Biochemist: The target is a MerR family transcriptional regulator from Holdemania.

Target sequence: MKNLYQIQEICRLYHIGADSLRYYEKIGLIQPQRSEGNYRLYSLSDIWRLNVIRDLLKLGFSTRQIKTYLDARSVATTRSLLDEKEAILRQRIEEMKKDLQDVQNRRQSLEEALSEPMNQVCLRTFEKRRCLLLKENIEHDEDIDFLLTKLSGRLEEQLSILGNVDTGSMLELQPDGSVRCTSVFICTEDESYDFTLEAGDYLTLTYSGRYDTHHEHLRLLQETIENQHLKPAGNFLEFLLIDIHETQRYEEYVTQLQVRVVPA

Starting minibinder: MTAKERMKALVEEIEDRSPRPPSPAVREQAGENIDAIFELHEAYKRTGDRYFAARTMVNFLKFLGFLAQHGVRLTADNVRALFRLLQ

Co-folded model of the target and the binder:
């Protein structure tokens, strides 16, 4: 049985660069022997250590942690190491499960948007919806600090939620027929919310294509309110259902307008 | 460099420094998102129609969400730097 290996054999067998092997030797993770020609010879013990090093580095252990384990190996330290490896793997599995659920949720949201009747005003009942205010008074606010202050301490987590939820805008129709956006918000299940969209009956209008056709669709919604003897009971809302996150093709964008209504 | 080119460069820098840099496909989509954001921003600057300013903000916030979902490490400072390019 071959008991000693040269550096080229180890590099080939483990797909490891010679510089990494020299570094591991330098910091004491492996201790290859020297031949009469002063080249390195790696033993079966060095090979076993290299396997452990590779496995633990993949899990995010530092070389210092690995050295401590290898230098003081016992049943007790091996048991502790195995417990920590299991905990790390279980955490990664949970993260992957959350990623899978996210993909499934995004698929469901996409299919729901595509199933909406296009260019038709529909009557729909919504329950109360909790909303987090992201930006107030868009037309006068040149500073992102309002949002950053609101999200401080949870910035990455809260920003990640923005990608999973419909972003809404409150639209105020002006007397001259123009449209003014007053705020940007998201709907959330979080107990920490800023305001609610009232429960009740809403007219919805879903349309595809570029954003610059919004005035035509708002007009249709206003005409329908009048024709059906209704009146708005809140602001007009605009939701981006399919946008740049799902497609690079502008004709596939889907926008939904909503407004709560009551009998005139 | 244009503000759009500066935003793309800054996003690439942030992506490169993230613990798990995003895939080439995600990077390409990030560039496309930036293109769409600046189309809206330029529509606002050309017309003065504040609807486009609002729409720019909505798309910018969703873009930050997209970056965060794909593991891009966002800080308050780099969000401010990105936002400033839309002024």
């Amino acid at each position: 049985m071959k008991n000693l290996y040269q550096i080229q054999e180890i590099c080939r067998l483990y797909h490891i660069g010679a510089d990494s092997l020299r570094y591991y030797e330098k910091i004491g993770l492996i201790q290859p022997q020297r031949s009469e020609g002063n080249y390195r010879l790696y033993s079966l013990s060095d090979i076993w250590r290299l396997n452990v090093i590779r496995d633990l580095l993949k899990l995010g252990f530092s070389t210092r942690q690995i050295k401590t384990y290898l230098d003081a190996r016992s049943v007790a330290t091996t048991r502790s190491l195995l417990d920590e490896k299991e905990a790390i793997l279980r955490q990664r599995i949970e993260e992957m499960k959350k990623d899978l659920q996210d993909v499934q949720n995004r698929r469901q949201s996409l299919e729901e948007a595509l199933s909406e009747p296009m260019n038709q005003v529909c009557l729909r009942t919504f329950e109360k919806r909790r909303c987090l205010l992201l930006k107030e008074n868009i037309e006068h606010d040149e500073d992102i600090d309002f949002l950053l202050t609101k999200l401080s301490g949870r910035l990455e987590e809260q920003l990640s939620i923005l990608g999973n939820v419909d972003t809404g805008s409150m639209l105020e129709l002006q007397p001259d027929g123009s449209v003014r956006c007053t705020s940007v918000f998201i709907c959330t299940e979080d107990e920490s919310y800023d305001f609610t969209l009232e429960a009740g009956d809403y007219l919805t209008l879903t349309y595809s294509g570029r954003y610059d056709t919004h005035h035509e669709h708002l007009r249709l919604l206003q005409e329908t309110i009048e024709n059906q003897h209704l009146k708005p009971a809140g602001n007009f809302l605009e939701f981006l259902l399919i946008d740049i996150h799902e497609t690079q093709r502008y004709e596939e964008y889907v926008t939904q307008l909503q407004v709560r209504v009551v009998p005139a | 460099m244009t503000a759009k080119e500066r935003m793309k460069a800054l996003v690439e820098e942030i992506e490169d420094r993230s613990p798990r840099p995003p895939s080439p496909a995600v990077r390409e989509q990030a560039g496309e998102n930036i293109d769409a954001i600046f189309e809206l921003h330029e529509a606002y600057k050309r017309t003065g129609d504040r609807y486009f300013a609002a729409r720019t903000m909505v798309n910018f916030l969703k873009f930050l969400g997209f970056l965060a979902q794909h593991g891009v490490r966002l800080t308050a400072d780099n969000v401010r730097a990105l936002f400033r390019l839309l002024q």

All structures and outcomes here are computed, and none has been measured experimentally. What does Q29I+R50H do in the first round?

Structural biologist: It is predicted to be neutral, so the starting design remains the parent. Binder Gln29 loses its hydrogen bond to the backbone of target His245, while binder Asn33 gains one to that histidine, perhaps compensating. His50 still touches target Glu139, without the arginine's salt bridge.

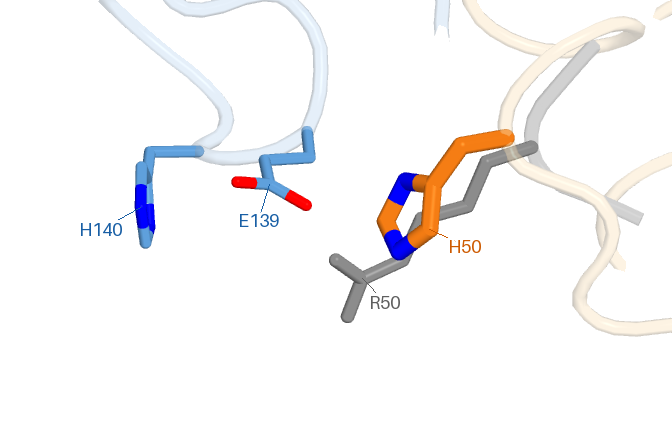
R50H beside target Glu139 and His140, with the old side chain gray, the new one orange and target residues blue. The close-ups each come from a single predicted structure, whose polar contacts are dashed; the text counts only contacts that most of the models share.

Biochemist: What about F60L+L64K in helix 3?

Structural biologist: That ranks worse and is dropped. Binder Phe60 only grazes target Ile144, and Leu60 has no steady contact. Lys64 trades leucine's packing against target Leu159 for a salt bridge to target Glu156. Binder Ala68 and Leu74 also lose Leu159, suggesting that the charge pair cannot make up for lost hydrophobic cover.

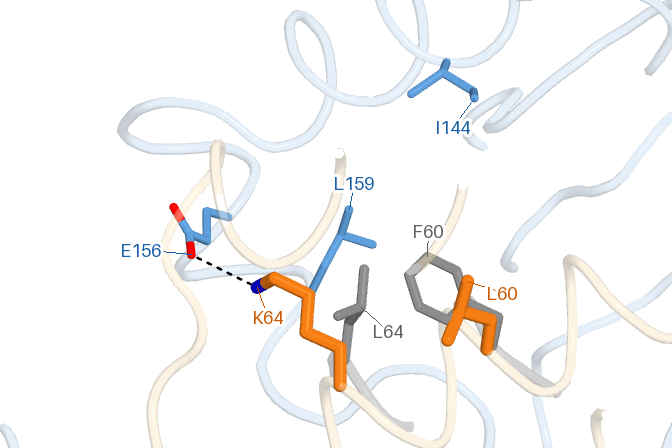
L64K and F60L with target Ile144, Glu156 and Leu159.

Biochemist: And N33I+A53R?

Structural biologist: This pair is predicted to stabilize the complex and becomes the parent. In helix 2, Ile33 keeps asparagine's contact with target Ile244 and adds His245, while binder Ala36 also settles against Ile244. In helix 3, Arg53 reaches target Asp141 for a salt bridge, where alanine only brushes Ile138. Either the nonpolar packing or the charge pairing could be responsible.

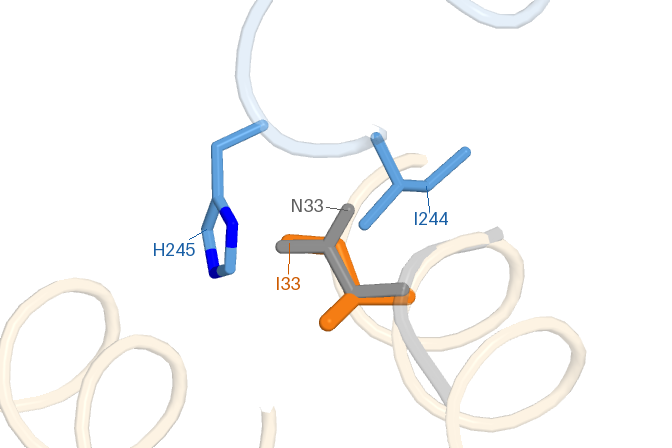
N33I with target Ile244 and His245.

Biochemist: How does R55K+L74S fare?

Structural biologist: It ranks about level, and the parent stays. Lys55 preserves arginine's hydrogen bond to target Ser169, salt bridge to Glu238 and contact with Tyr211, but loses Leu240. In the binder's loop, Ser74 gives up target Leu159 and merely skims Leu155, apparently at little cost.

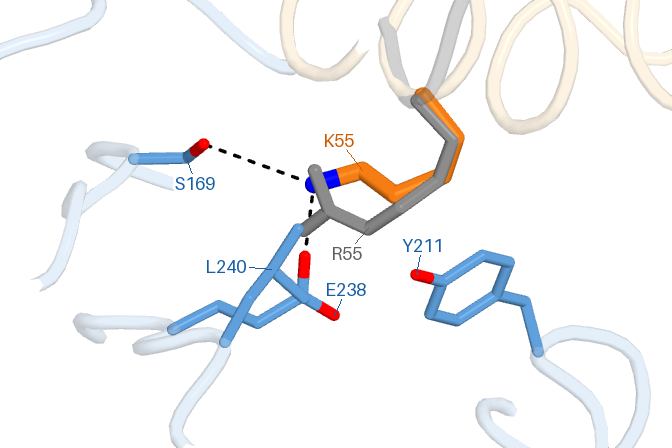
R55K among target Ser169, Tyr211, Glu238 and Leu240.

Biochemist: What happens with I33E+Q69R?

Structural biologist: It is inferior by the score and is set aside. Glu33 keeps both target neighbors and hydrogen-bonds to His245, but binder Gln29 loses its own bond there. Arg69 gives up target Gly163 and a hydrogen bond to Asn164, lying against Ser160 and near Arg106, where like charges may repel.

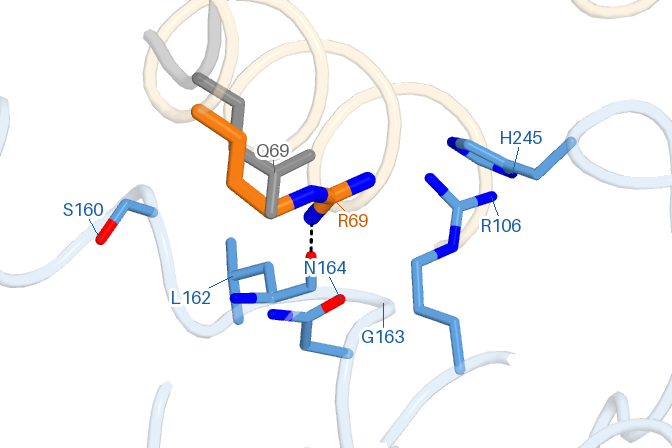
Q69R with target Arg106, Ser160, Gly163 and Asn164.

Biochemist: And E39R+L61E?

Structural biologist: The pair is predicted to be deleterious and is not kept. Reversing the charge at binder position 39 exchanges a salt bridge to target Arg210 for a hydrogen bond to Tyr250. Glu61 retains leucine's contact with target Leu134 and adds Leu147, but holding a carboxylate between leucines is probably costly.

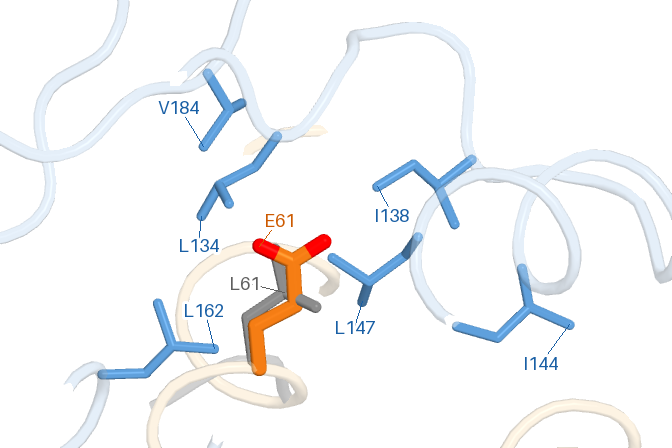
L61E amid target residues including Leu134, Leu147 and Val184.

Biochemist: What does R55K+R73L give?

Structural biologist: A tie by the score, leaving the parent unchanged. Lys55 again keeps the bonds to target Ser169 and Glu238, this time losing both Tyr211 and Leu240, so the polar contacts may matter more than the packing. Binder loop position 73 hardly meets target Glu156 with either side chain.

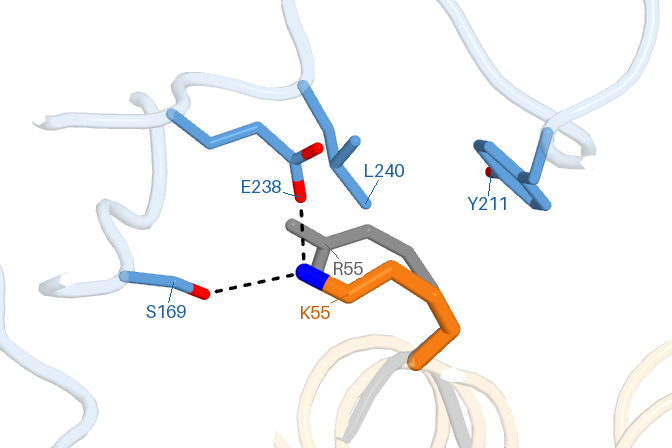
R55K beside target Ser169, Tyr211, Glu238 and Leu240.

Biochemist: How about L40F+L64K?

Structural biologist: It ranks far worse and is discarded. Phe40 rests against target Tyr211 as leucine does, while Lys64 leaves target Leu159 for Leu151 and a salt bridge to Glu156. The binder shifts, gaining some contacts elsewhere but losing the hydrogen bonds from its Gln29 and Glu32 to target His245 and Gln248. Lys64 is a recurring suspect, though the bulkier Phe40 may contribute.

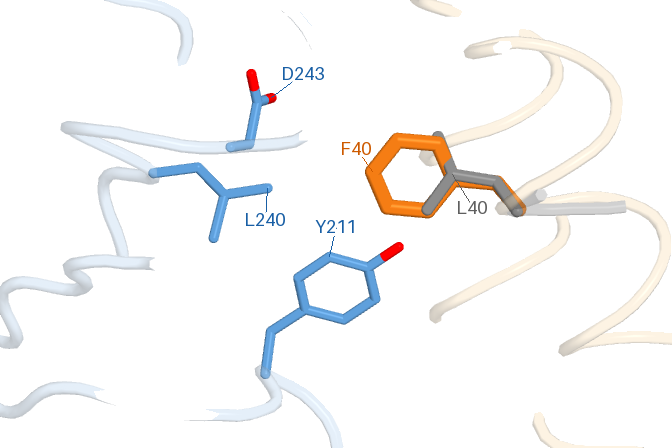
L40F with target Tyr211, Leu240 and Asp243, the old binder laid onto the new pose.

Biochemist: What comes of V58Y+L61S?

Structural biologist: It is predicted to destabilize the complex greatly, so the parent stands. Binder Val58 fits among target Thr167, Val184 and Leu240; the larger tyrosine exchanges Val184 for Gly168. Ser61 loses target Leu134 and scarcely reaches Leu162, and binder Lys62 loses target Thr167. Crowding at one position and a gap at the other are plausible causes.

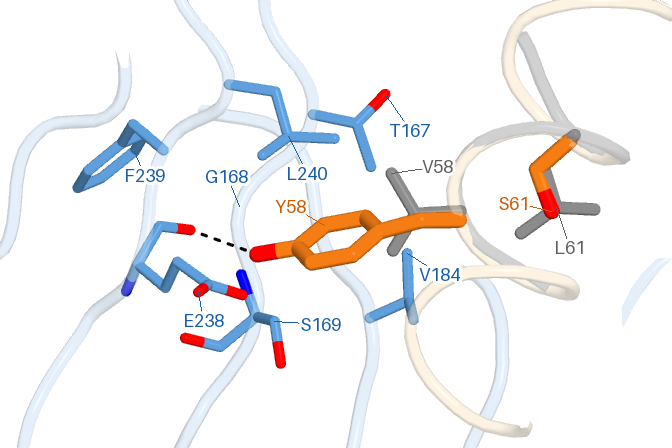
V58Y and L61S with target Thr167, Gly168, Val184 and Leu240.

Biochemist: And R55W+L74R?

Structural biologist: That is far inferior by the score and goes no further. Trp55 lacks arginine's bonds to target Ser169 and Glu238, instead hydrogen-bonding to Thr167 and lying against Leu240, Asp243, Ile244 and His245. Arg74 leaves target Leu159 for Leu148, Leu151 and a salt bridge to Glu156. The binder sits in a different pose, so these changes are more than local effects.

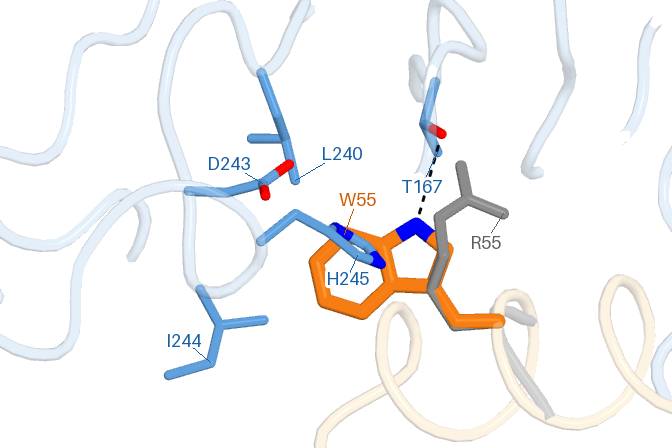
R55W with target Thr167, Leu240, Asp243, Ile244 and His245, the old binder laid onto the new pose.

Biochemist: What does N59T do?

Structural biologist: This replacement is predicted to be beneficial and joins the parent. Binder Asn59, in helix 3, lightly contacts target Tyr211, Leu240, Asp243, Ile244 and His245, and threonine brushes all but Tyr211. The gain belongs to this replacement alone, yet the contacts do not explain it.

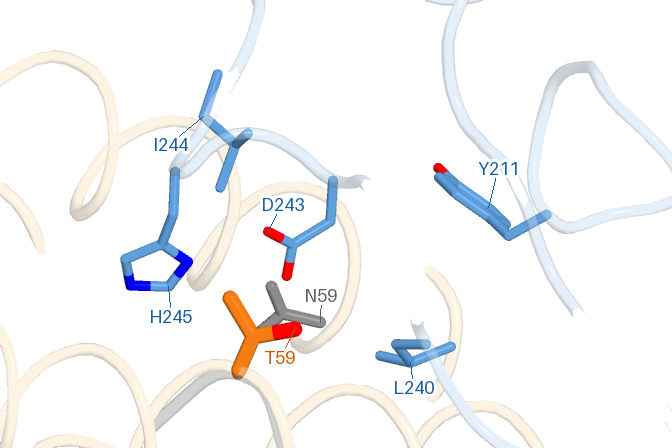
N59T near target Tyr211, Leu240, Asp243, Ile244 and His245.

Biochemist: How does F52D+L61N compare?

Structural biologist: It ranks far worse, and neither replacement is kept. Asp52 retains little of phenylalanine's contact with target Tyr211. Asn61 loses close packing against target Leu134, only skirting it, Leu147, Leu162 and Val184. Both put polar groups where hydrophobic ones seem better suited.

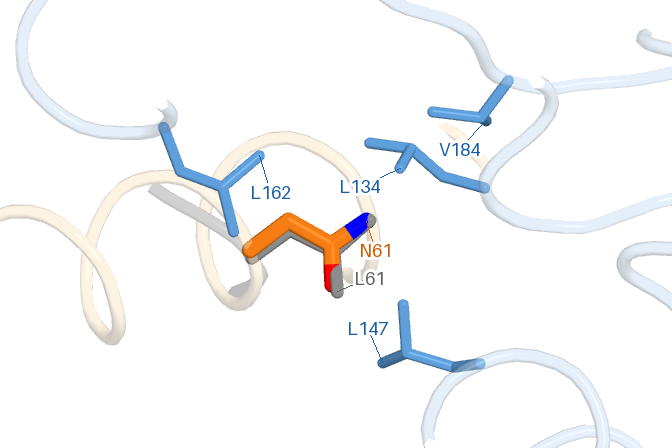
L61N among target Leu134, Leu147, Leu162 and Val184.

Biochemist: What about A54G+F66W?

Structural biologist: It is superior by the score and becomes the parent. Gly54 loosens alanine's contact with target Cys181, while Trp66 keeps phenylalanine's partner, target His245, with a larger ring. Binder Arg50, Leu61 and Phe83 gain contacts with target Arg180, Val184 and Lys135, respectively. Removing a methyl group may let helix 3 settle closer, but the tryptophan could equally account for the gain.

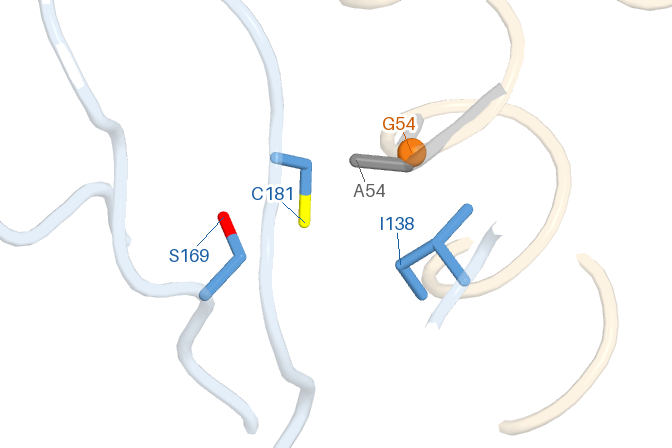
A54G with target Ile138, Ser169 and Cys181.

Biochemist: And L61K+Q69H?

Structural biologist: The pair is predicted to destabilize the complex, so the parent is retained. Lys61 trades packing against target Leu134 and Val184 for a hydrogen bond to the Leu134 backbone, a salt bridge to Asp143 and contact with Leu147. His69 touches target Asp102, abandoning glutamine's hydrogen bonds to Ser160 and Asn164. Binder Arg53 and Gln87 also lose their links to target Asp141, and binder Phe83 loses target Lys135. These losses apparently outweigh the new bonds.

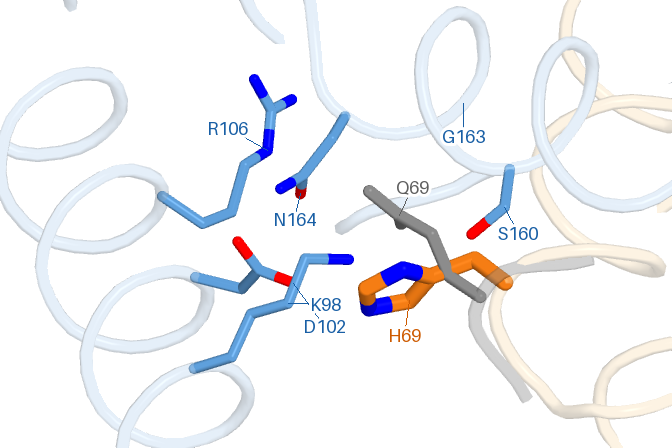
Q69H with target Asp102, Ser160, Gly163 and Asn164.

Biochemist: What happens with M57I+Q87Y?

Structural biologist: It is predicted to be neutral and is not carried forward. Ile57 keeps target Ile138 but lacks methionine's reach to Lys135. At the binder's C terminus, Tyr87 keeps target Asp141 and adds Glu142, while binder Tyr51 loses packing against target Val179. The gains and losses may cancel.

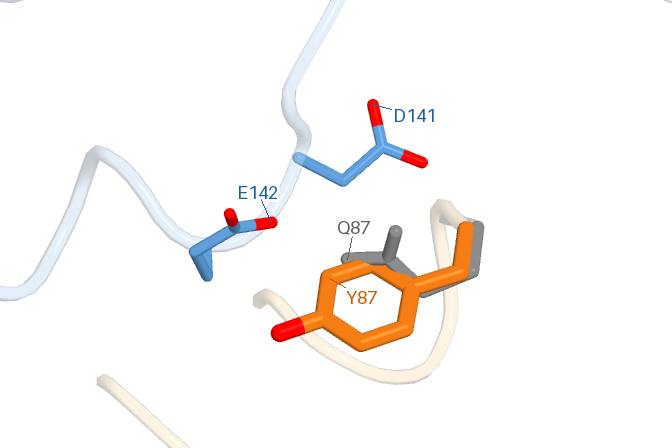
Q87Y beside target Asp141 and Glu142.

Biochemist: Which design is best overall?

Structural biologist: The one carrying N33I+A53R+A54G+N59T+F66W. It ranks far better than the start, and its interface is predicted with confidence.

Final sequence: MTAKERMKALVEEIEDRSPRPPSPAVREQAGEIIDAIFELHEAYKRTGDRYFRGRTMVTFLKFLGWLAQHGVRLTADNVRALFRLLQ

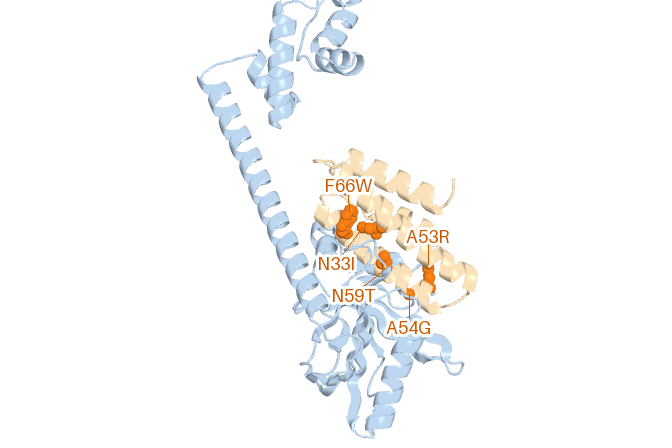
The whole final complex, target pale blue and binder pale orange, with side chains that differ from the start as orange spheres.

Biochemist: What does this target want from a binder?

Structural biologist: The predictions favor a hydrophobic face on binder helix 3: Phe52 against target Tyr211, compact Val58 against Val184 and Leu240, Leu61 against Leu134 and Val184, and an aromatic at 66 against His245. Binder Ile33 extends that face to target Ile244, while Val79 and Phe83 in helix 4, never varied here, cover target Ile144.

Around it, they favor matched polar partners: binder Glu39 with target Arg210, Arg53 with Asp141, Lys62 with Asp243, and Gln69 with Ser160 and Asn164. On the binder, position 55 accepts arginine or lysine, threonine outranks asparagine at 59, and glycine is accommodated at 54.

They disfavor polar or charged residues at binder position 61, lysine at 64, bulky aromatics at 55 or 58, and arginine or histidine at 69. Only Thr59 is assessed alone, so the other preferences are inferences from contacts and paired replacements. A new salt bridge that displaces hydrophobic packing repeatedly accompanies a worse ranking.